# Editing a minibinder against an FCP1 homology domain

The target was an FCP1 homology domain-containing protein from Candidatus Levybacteria, possibly a single domain of it.

Target sequence: MKLSSKKPIVLFDIDYTLFDTALFKQSGLSMHKIYAEVTQTLDGLNNFATLGIFSKGETQFQKTKLEKTGMAKFFKEENVHIFDNKDANLIKIIDKYKGLKIFIIDDKLEILYSAKMYMDQLFTIWVKRGWYAENQKAIPDFIPDAEVENLSDVVRIVKSNV

Starting binder, 76 residues: SEAREELREALQRILGSIVRDYRSRGLSPAAVEEFDRLVSERIRADPQKAAIELGILDEPADSNEEGLREAVRALR

Backbone model:
């Protein structure tokens, strides 16, 4: 059959989403840990979705978080997107995956809002974990497509919304 | 300020550790040199902004002296 089933792309933030940034900072940047449910979540998605990273920060510094925690094996290099300015690169990254179902998972509402305003059909998942979940301002009239306290439900959410 | 200079010094020490780690992991000498140069210059120019842009600190740590002291404490 020439028709291919296109896998969705799931774009993860690193900090406060996969990577326990609070612990990292509390330990003086010495402890590299992922949240308890992360490996199971990535394993659960891996056979039916393409996994990617969309993260703010210096490239090697953020890649080291993926490498030291054992997460790097889940992400092909072509799907790892790390920028000093995440907002300035958002449209470019979304456009790279147009034609696919796109899920974007982030603790920051602003990036989810911007993504949704650019492409209404992409699916936003707000992870209500960490400093930004507790301290950021709400965005009037923006409701993420899903809200989670951790990544335990993400496999089910992605499967239900492809 | 004194807190800003302390942050710059703390970040430079951390950068030195990271560069040593990268060399021990076999990253190309050219890539490590470029990383070191780029990050060193950003730390020198504005250490609080550099820490935020590198994803080391959270963006709202932006009050004058208190934000700088918190940043130094986090990087201790």
């Amino acid at each position: 059959m020439k028709l291919s089933s296109k896998k969705p792309i799931v774009l993860f933030d690193i900090d406060y989403t996969l990577f326990d940034t609070a612990l990292f900072k509390q330990s003086g940047l010495s402890m590299h840990k992922i949240y308890a449910e992360v490996t199971q979540t990535l394993d659960g998605l891996n056979n039916f979705a393409t996994l990617g990273i969309f993260s703010k920060g210096e490239t090697q510094f953020q890649k080291t978080k993926l490498e030291k925690t054992g997460m790097a094996k889940f992400f092909k290099e072509e799907n790892v997107h790390i920028f000093d300015n995440k907002d300035a690169n958002l449209i470019k990254i979304i456009d790279k995956y147009k034609g696919l179902k796109i899920f974007i998972i982030d603790d920051k509402l602003e990036i989810l809002y911007s993504a949704k305003m650019y492409m209404d059909q992409l699916f936003t998942i707000w992870v209500k974990r960490g400093w930004y979940a507790e301290n950021q301002k709400a965005i009037p009239d923006f409701i993420p497509d899903a809200e989670v306290e951790n990544l335990s439900d993400v496999v089910r959410i992605v499967k239900s919304n492809v | 300020s004194e807190a800003r200079e302390e942050l710059r010094e703390a970040l430079q020490r951390i950068l030195g550790s990271i560069v040593r780690d990268y060399r021990s992991r076999g990253l190309s000498p050219a890539a490590v040199e470029e990383f070191d140069r780029l990050v060193s210059e950003r730390i020198r120019a504005d250490p609080q902004k550099a820490a935020i842009e590198l994803g080391i600190l959270d963006e709202p740590a932006d009050s004058n002296e208190e934000g700088l002291r918190e940043a130094v404490r986090a990087l201790r």

The target's site combined nonpolar side chains (L29, F61), aromatics (Y16, W131, Y132), neutral polar groups (Q60, T64) and charges (K25, E58, K68, D84). Every complex described here was modeled, and every binding outcome is a prediction rather than a measurement. Each design edited the binder that ranked best at the time, the current lead, and was compared with it.

## 1. Positions 21 and 54

The edits were D to I at position 21 and L to V at position 54. D21, in helix 1, had formed a salt bridge with target K68; L54, in helix 3, had grazed target F61. The calculation strongly disfavored the pair and gave no reliable placement. Isoleucine cannot pair with a lysine's charge and valine has less reach than leucine, so either edit could have contributed.

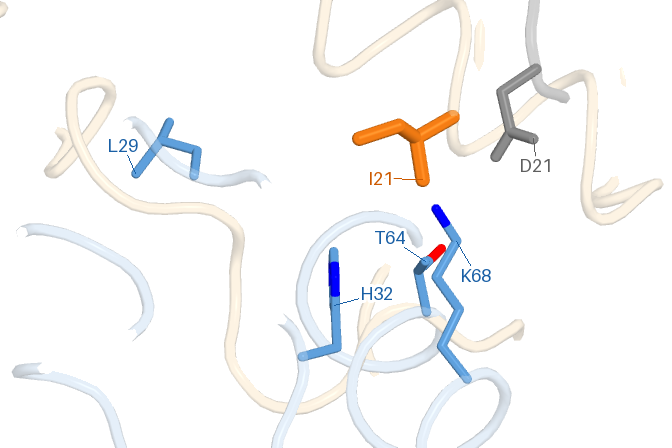
D to I at position 21, laid onto the earlier pose near target L29, H32, T64 and K68, with the old side chain gray, the new one orange and target residues blue. Here and below, any dashes link polar atoms that lie close in one sampled model; only those that persist from model to model count as bonds in the text.

## 2. Positions 35 and 56

This design combined F to Y at position 35, in helix 2, with I to W at position 56, in a loop. The old residues had rested against target E58 and L29, respectively. Predicted affinity was essentially unchanged, and the lead stayed.

Y35 still met E58, while W56 spanned L29 and target F61. The pose shifted, however: binder Y22 moved its hydrogen bond from target T64 to E58, and binder R42 lost its salt bridge to target D84. Gains and losses may have canceled.

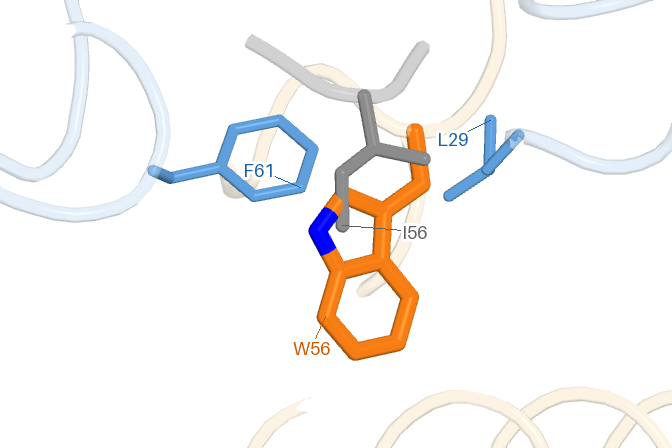
I to W at position 56, with target L29 and F61.

## 3. Positions 57 and 58

Two loop edits came together, L to I at position 57 and D to E at position 58. L57 had brushed target K25. D58 had lain against target Y16 and W131, hydrogen-bonding to Y16 and pairing with K25. The design ranked worse.

The new residues kept those contacts, and the glutamate also reached target Y132, leaving the decline unexplained. A longer acid or a beta-branched neighbor might have strained the loop.

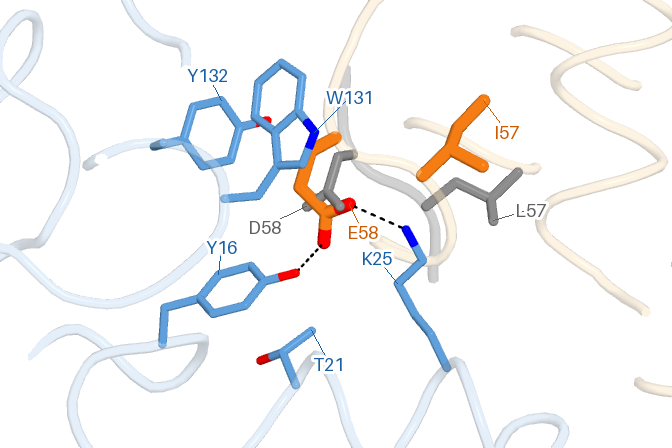
D to E at position 58 and L to I at position 57, with target Y16, T21, K25, W131 and Y132.

## 4. Positions 18 and 22

Helix 1 received I to T at position 18 and Y to Q at position 22. I18 had lightly touched target F61, while Y22 had leaned on target Q60 and hydrogen-bonded to T64. Predicted affinity decreased sharply, and the binder's position became uncertain. Both replacements were smaller and more polar, probably offering less surface to this target helix.

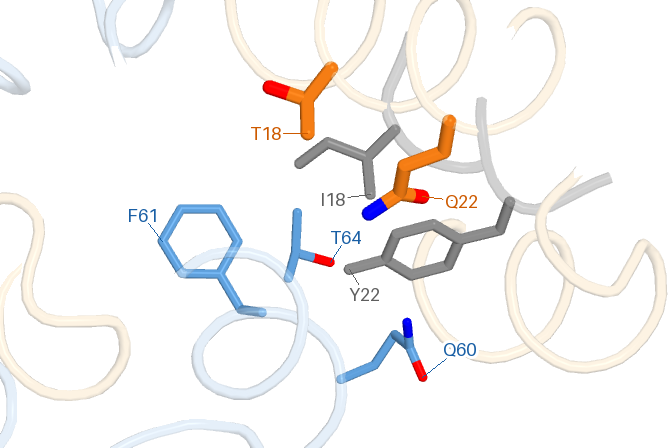
Y to Q at position 22 and I to T at position 18, with target Q60, F61 and T64.

## 5. Positions 18 and 59

Here I to V at position 18 accompanied E to R at position 59. I18 had skimmed target F61, and E59, in the loop, had made a backbone hydrogen bond with target Y132. The result ranked far worse, without a dependable model of the complex. Trimming the isoleucine may have loosened packing, or the charge reversal may have disturbed the acidic loop.

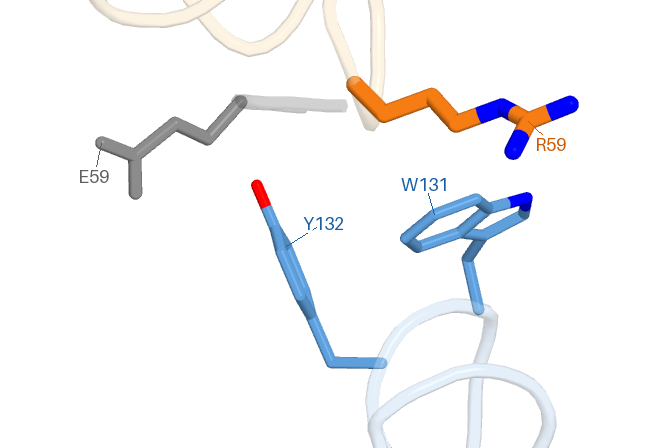
E to R at position 59, with target W131 and Y132.

## 6. Positions 27 and 54

The edits were L to M at position 27 and L to N at position 54. L27, in a loop, had sat against target Q60, and L54 at the edge of target F61. Predicted affinity was much lower, and no convincing arrangement emerged. Methionine preserved nonpolar character, making a polar asparagine beside a phenyl ring the likelier, though unproven, cause.

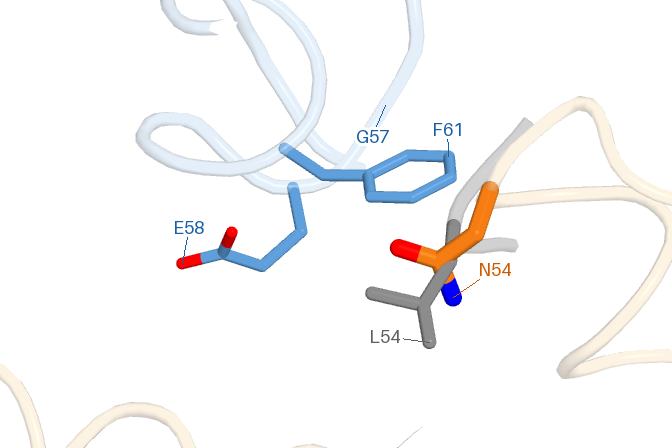
L to N at position 54, with target G57, E58 and F61.

## 7. Positions 53 and 75

This design paired E to R at position 53, in helix 3, with L to A at position 75, in helix 4. Neither old residue had touched the target consistently. The calculation disfavored it and could not place it reliably. Contacts offered no explanation, although altered charge or lost nonpolar bulk could have unsettled the binder's helices.

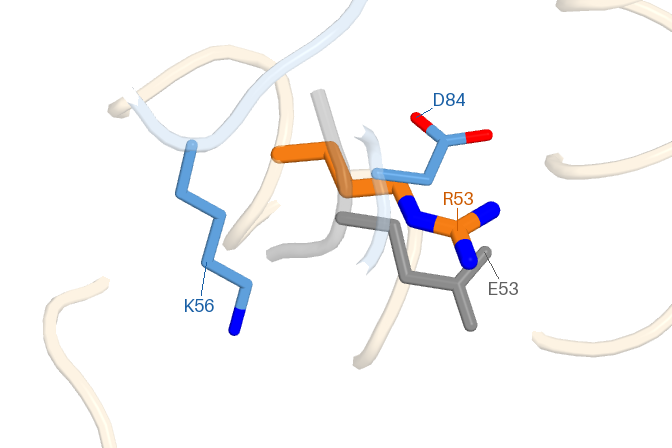
E to R at position 53, with target K56 and D84.

## 8. Positions 18 and 75

Threonine entered twice, as I to T at position 18 and L to T at position 75. I18 had glanced off target F61; L75 had lacked a stable partner on the target. Predicted affinity fell steeply, with the docking left unresolved. Because little direct contact was at stake, these leucine and isoleucine side chains may have mattered for the binder's own packing.

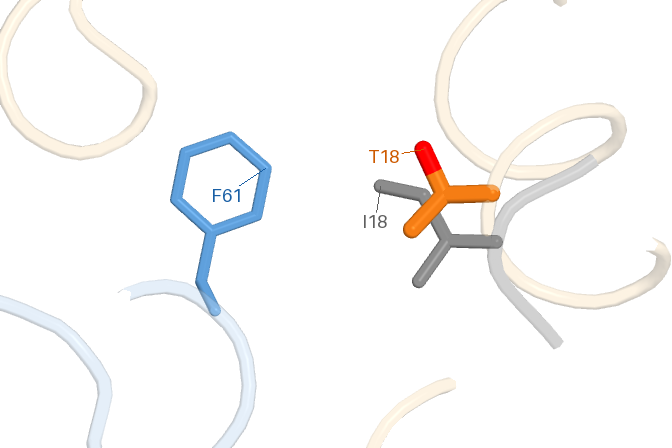
I to T at position 18, with target F61.

## 9. Positions 22 and 64

The edits were Y to F at position 22 and N to D at position 64. Y22 had engaged target Q60 and T64, whereas N64, in a loop, had made no lasting target contact. Predicted affinity decreased.

F22 stayed against Q60 but lacked the hydroxyl to bond with T64, which bonded to binder R25 instead. D64 remained uninvolved. The missing hydroxyl was the most direct explanation, though it was not tested alone.

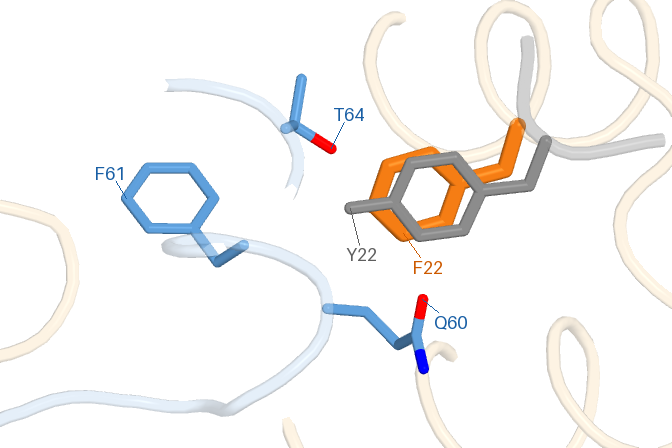
Y to F at position 22, with target Q60, F61 and T64.

## 10. Positions 18 and 53

Next came I to G at position 18 and E to Y at position 53. I18 had just reached target F61, and E53 had held no steady contact. This design ranked far worse and yielded no trustworthy pose. Glycine removes the side chain and tends to weaken helices. Like threonine and valine here, it suggested a need for isoleucine's bulk, though each came with another edit.

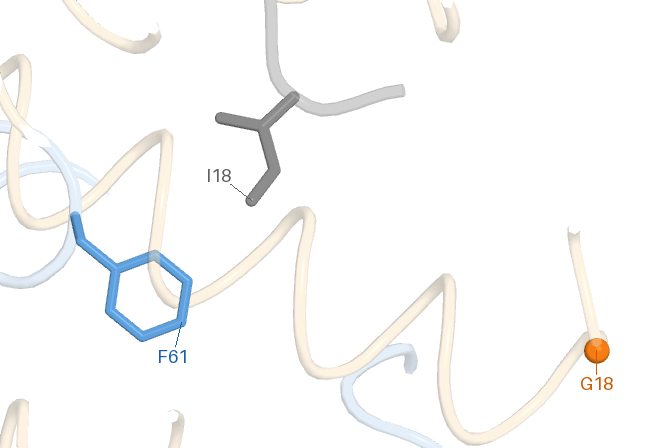
I to G at position 18, laid onto the earlier pose, with target F61.

## 11. Positions 14 and 74

The design joined I to V at position 14, in helix 1, with A to M at position 74, in helix 4. I14 had brushed target L29, and A74 had made no regular target contact. Predicted affinity increased, and both edits were carried forward in the new lead.

V14 kept the light touch on L29, while M74 settled against target K25. Methionine's long, flexible side chain can cover the hydrocarbon stem of a lysine. That plausibly helped, although its share could not be separated from valine's.

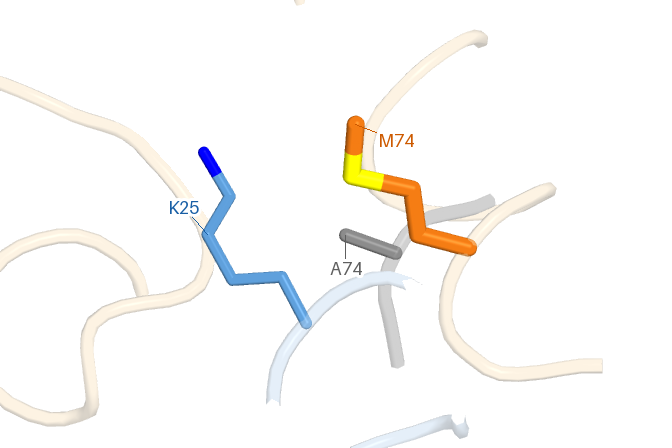
A to M at position 74, with target K25.

## 12. Positions 12 and 59

The edits were Q to R at position 12, in helix 1, and E to S at position 59. Q12 had not engaged the target steadily; in the current lead, E59 both lay against target Y132 and made a backbone hydrogen bond with it. Predicted affinity was lower.

R12 found no partner, and S59 met target W131 in place of Y132. Serine may have been too short to preserve the glutamate's fit.

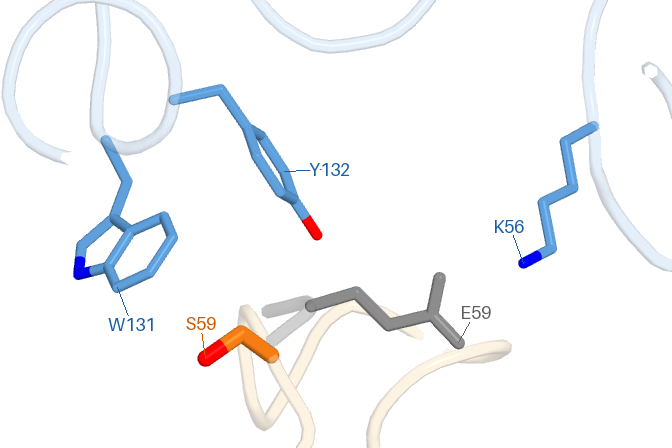
E to S at position 59, with target K56, W131 and Y132.

## 13. Positions 54 and 59

Phenylalanine entered through L to F at position 54 and E to F at position 59. In the current lead, L54 nestled against target F61 and E59 against target Y132. The calculation disfavored the design.

F54 retained F61, while F59, like serine before it, exchanged Y132 for target W131. Position 59 thus seemed to need glutamate's combination of length and charge more than bulk alone, though F54 may also have fitted poorly.

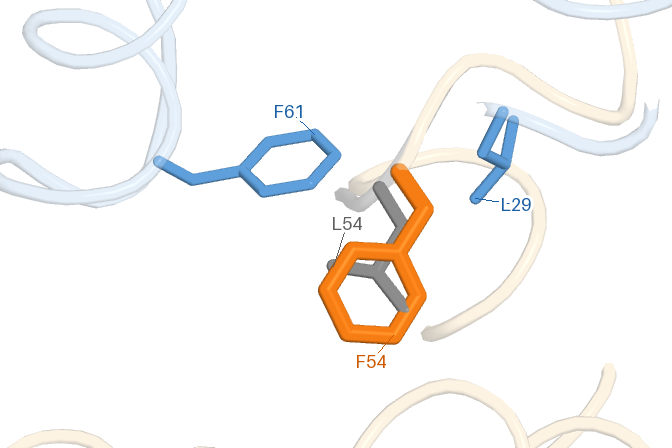
L to F at position 54, with target L29 and F61.

## 14. Positions 54 and 56

This design made L to Q at position 54 and I to V at position 56, whose old side chains had covered target F61 and L29, respectively. It ranked far worse.

Both contacts survived, and binder Y22 even gained hydrogen bonds to the target backbone at Q60 and F61. The contacts alone did not account for the drop. A polar amide and a shorter side chain probably buried this hydrophobic patch less effectively.

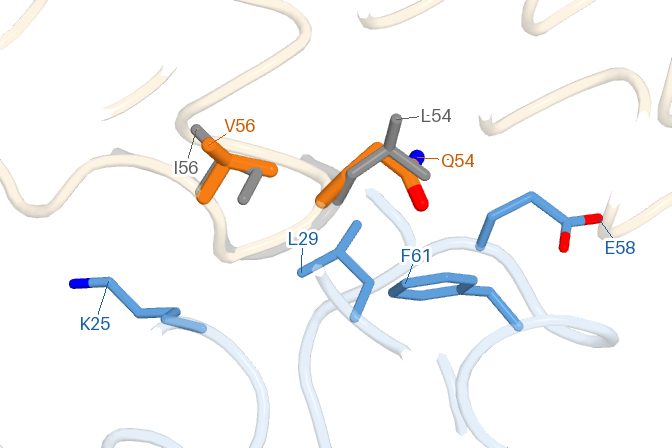
L to Q at position 54 and I to V at position 56, with target K25, L29, E58 and F61.

## 15. Positions 14 and 21

The edits were V to L at position 14 and D to S at position 21. V14 had grazed target L29, and D21 had paired with target K68. Predicted affinity decreased.

L14 pressed more fully against L29, but S21 scarcely reached K68. Losing the salt bridge probably outweighed any gain in packing, consistent with the earlier design that removed this acid.

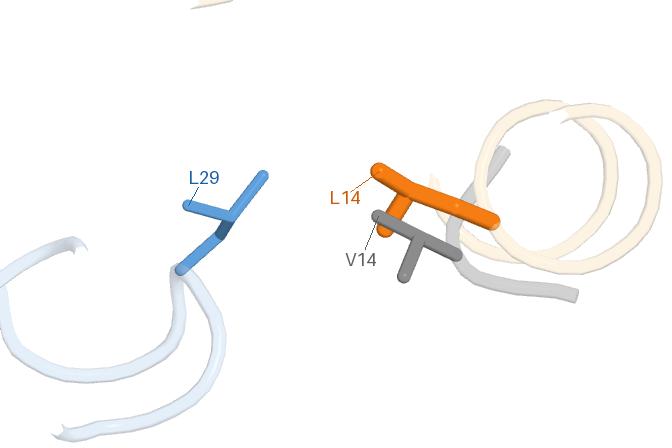
V to L at position 14, with target L29.

## 16. Positions 42 and 59

Here R to L at position 42, in helix 2, accompanied E to D at position 59. R42 had formed a salt bridge with target D84, and E59 had engaged target Y132. The design ranked worse.

L42 lost hold of the target, and D59 turned to target W131. Binder D58 took over the backbone bond to Y132, while binder Y22 lost its bond to target T64. The missing ion pair or the shorter acid could each have been responsible.

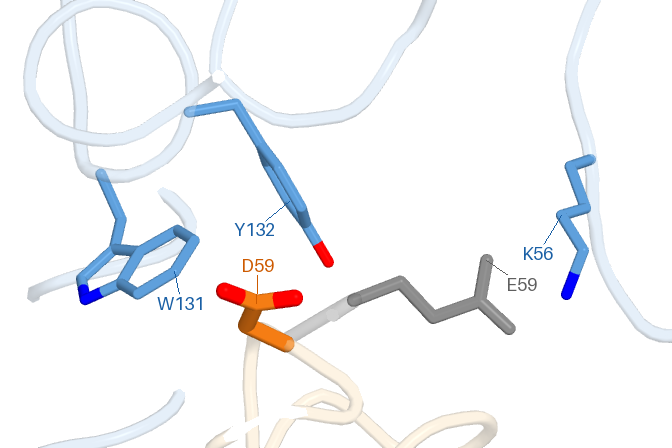
E to D at position 59, with target K56, W131 and Y132.

## 17. Positions 44 and 63

The design combined R to E at position 44, in helix 2, with S to A at position 63, in a loop. Neither old residue had touched the target consistently. The calculation strongly favored it, and both edits were kept in the new lead.

E44 and A63 made no steady target contact either. Elsewhere, binder F35 gained target F61, binder I56 gained target K25, and the backbone bond to target Y132 passed from binder E59 to D58. The benefit was presumably indirect, perhaps through the binder's charge balance or loop shape.

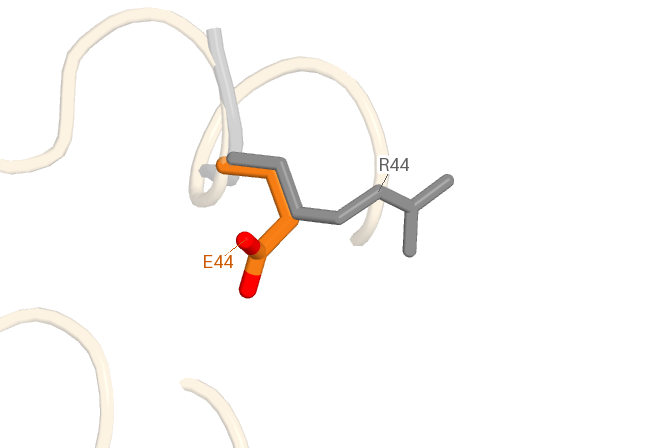
R to E at position 44, with no target residue close enough to be drawn.

## 18. Positions 38 and 54

The edits were L to F at position 38, in helix 2, and L to Y at position 54. L38 had skimmed target E58, and L54 had rested on target F61. Predicted affinity was far lower.

F38 only brushed target D84, and Y54 left F61 for E58. Binder I18 gained F61, but binder F35 lost it, and I56 lost target K25. The rings probably disrupted a close fit; smaller, polar and aromatic replacements for L54 had all appeared in disfavored designs.

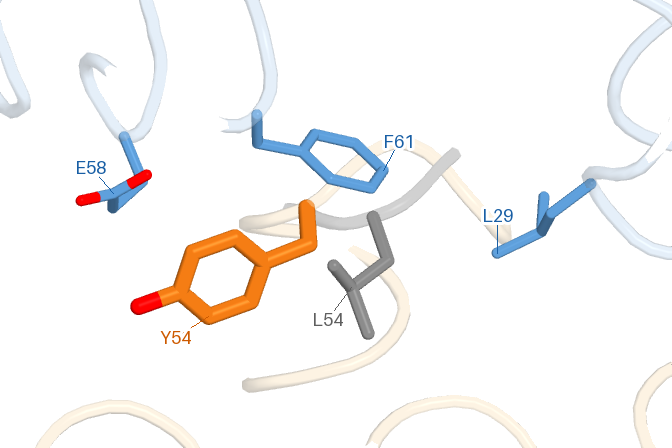
L to Y at position 54, with target L29, E58 and F61.

## The best design

Design 17 ranked best overall, far above the start, with a confidently predicted interface. It carried I to V at position 14, R to E at position 44, S to A at position 63 and A to M at position 74.

Final sequence: SEAREELREALQRVLGSIVRDYRSRGLSPAAVEEFDRLVSERIEADPQKAAIELGILDEPADANEEGLREAVRMLR

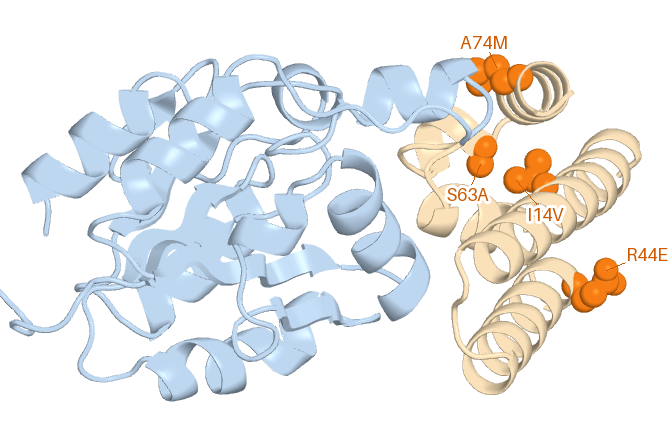
The whole final complex, with the target pale blue, the binder pale orange and side chains that differ from the start as orange spheres.

## What this target wanted from a binder

The predictions favored a hydrophobic center. Binder L54 and F35 covered target F61, while V14, I56 and L75 covered target L29, and I56 and M74 lay along target K25.

Around it they favored matched polar partners: binder D21 for target K68, R25 for E67, and R42 for D84. Binder Y22 supplied a ring for target Q60 and a hydroxyl for T64. In the loop, binder D58 paired with target K25 and bonded to Y16 and Y132, while E59 lay against W131 and Y132. Away from the interface, E44 and A63 were favored together.

Since every edit came with a partner, the cautions for single positions remained inferences. The predictions argued against shrinking I18 or L75, replacing L54 or E59, removing the Y22 hydroxyl, and giving up the charges at positions 21 and 42. Even added contacts brought no predicted gain when they came at the cost of this fit.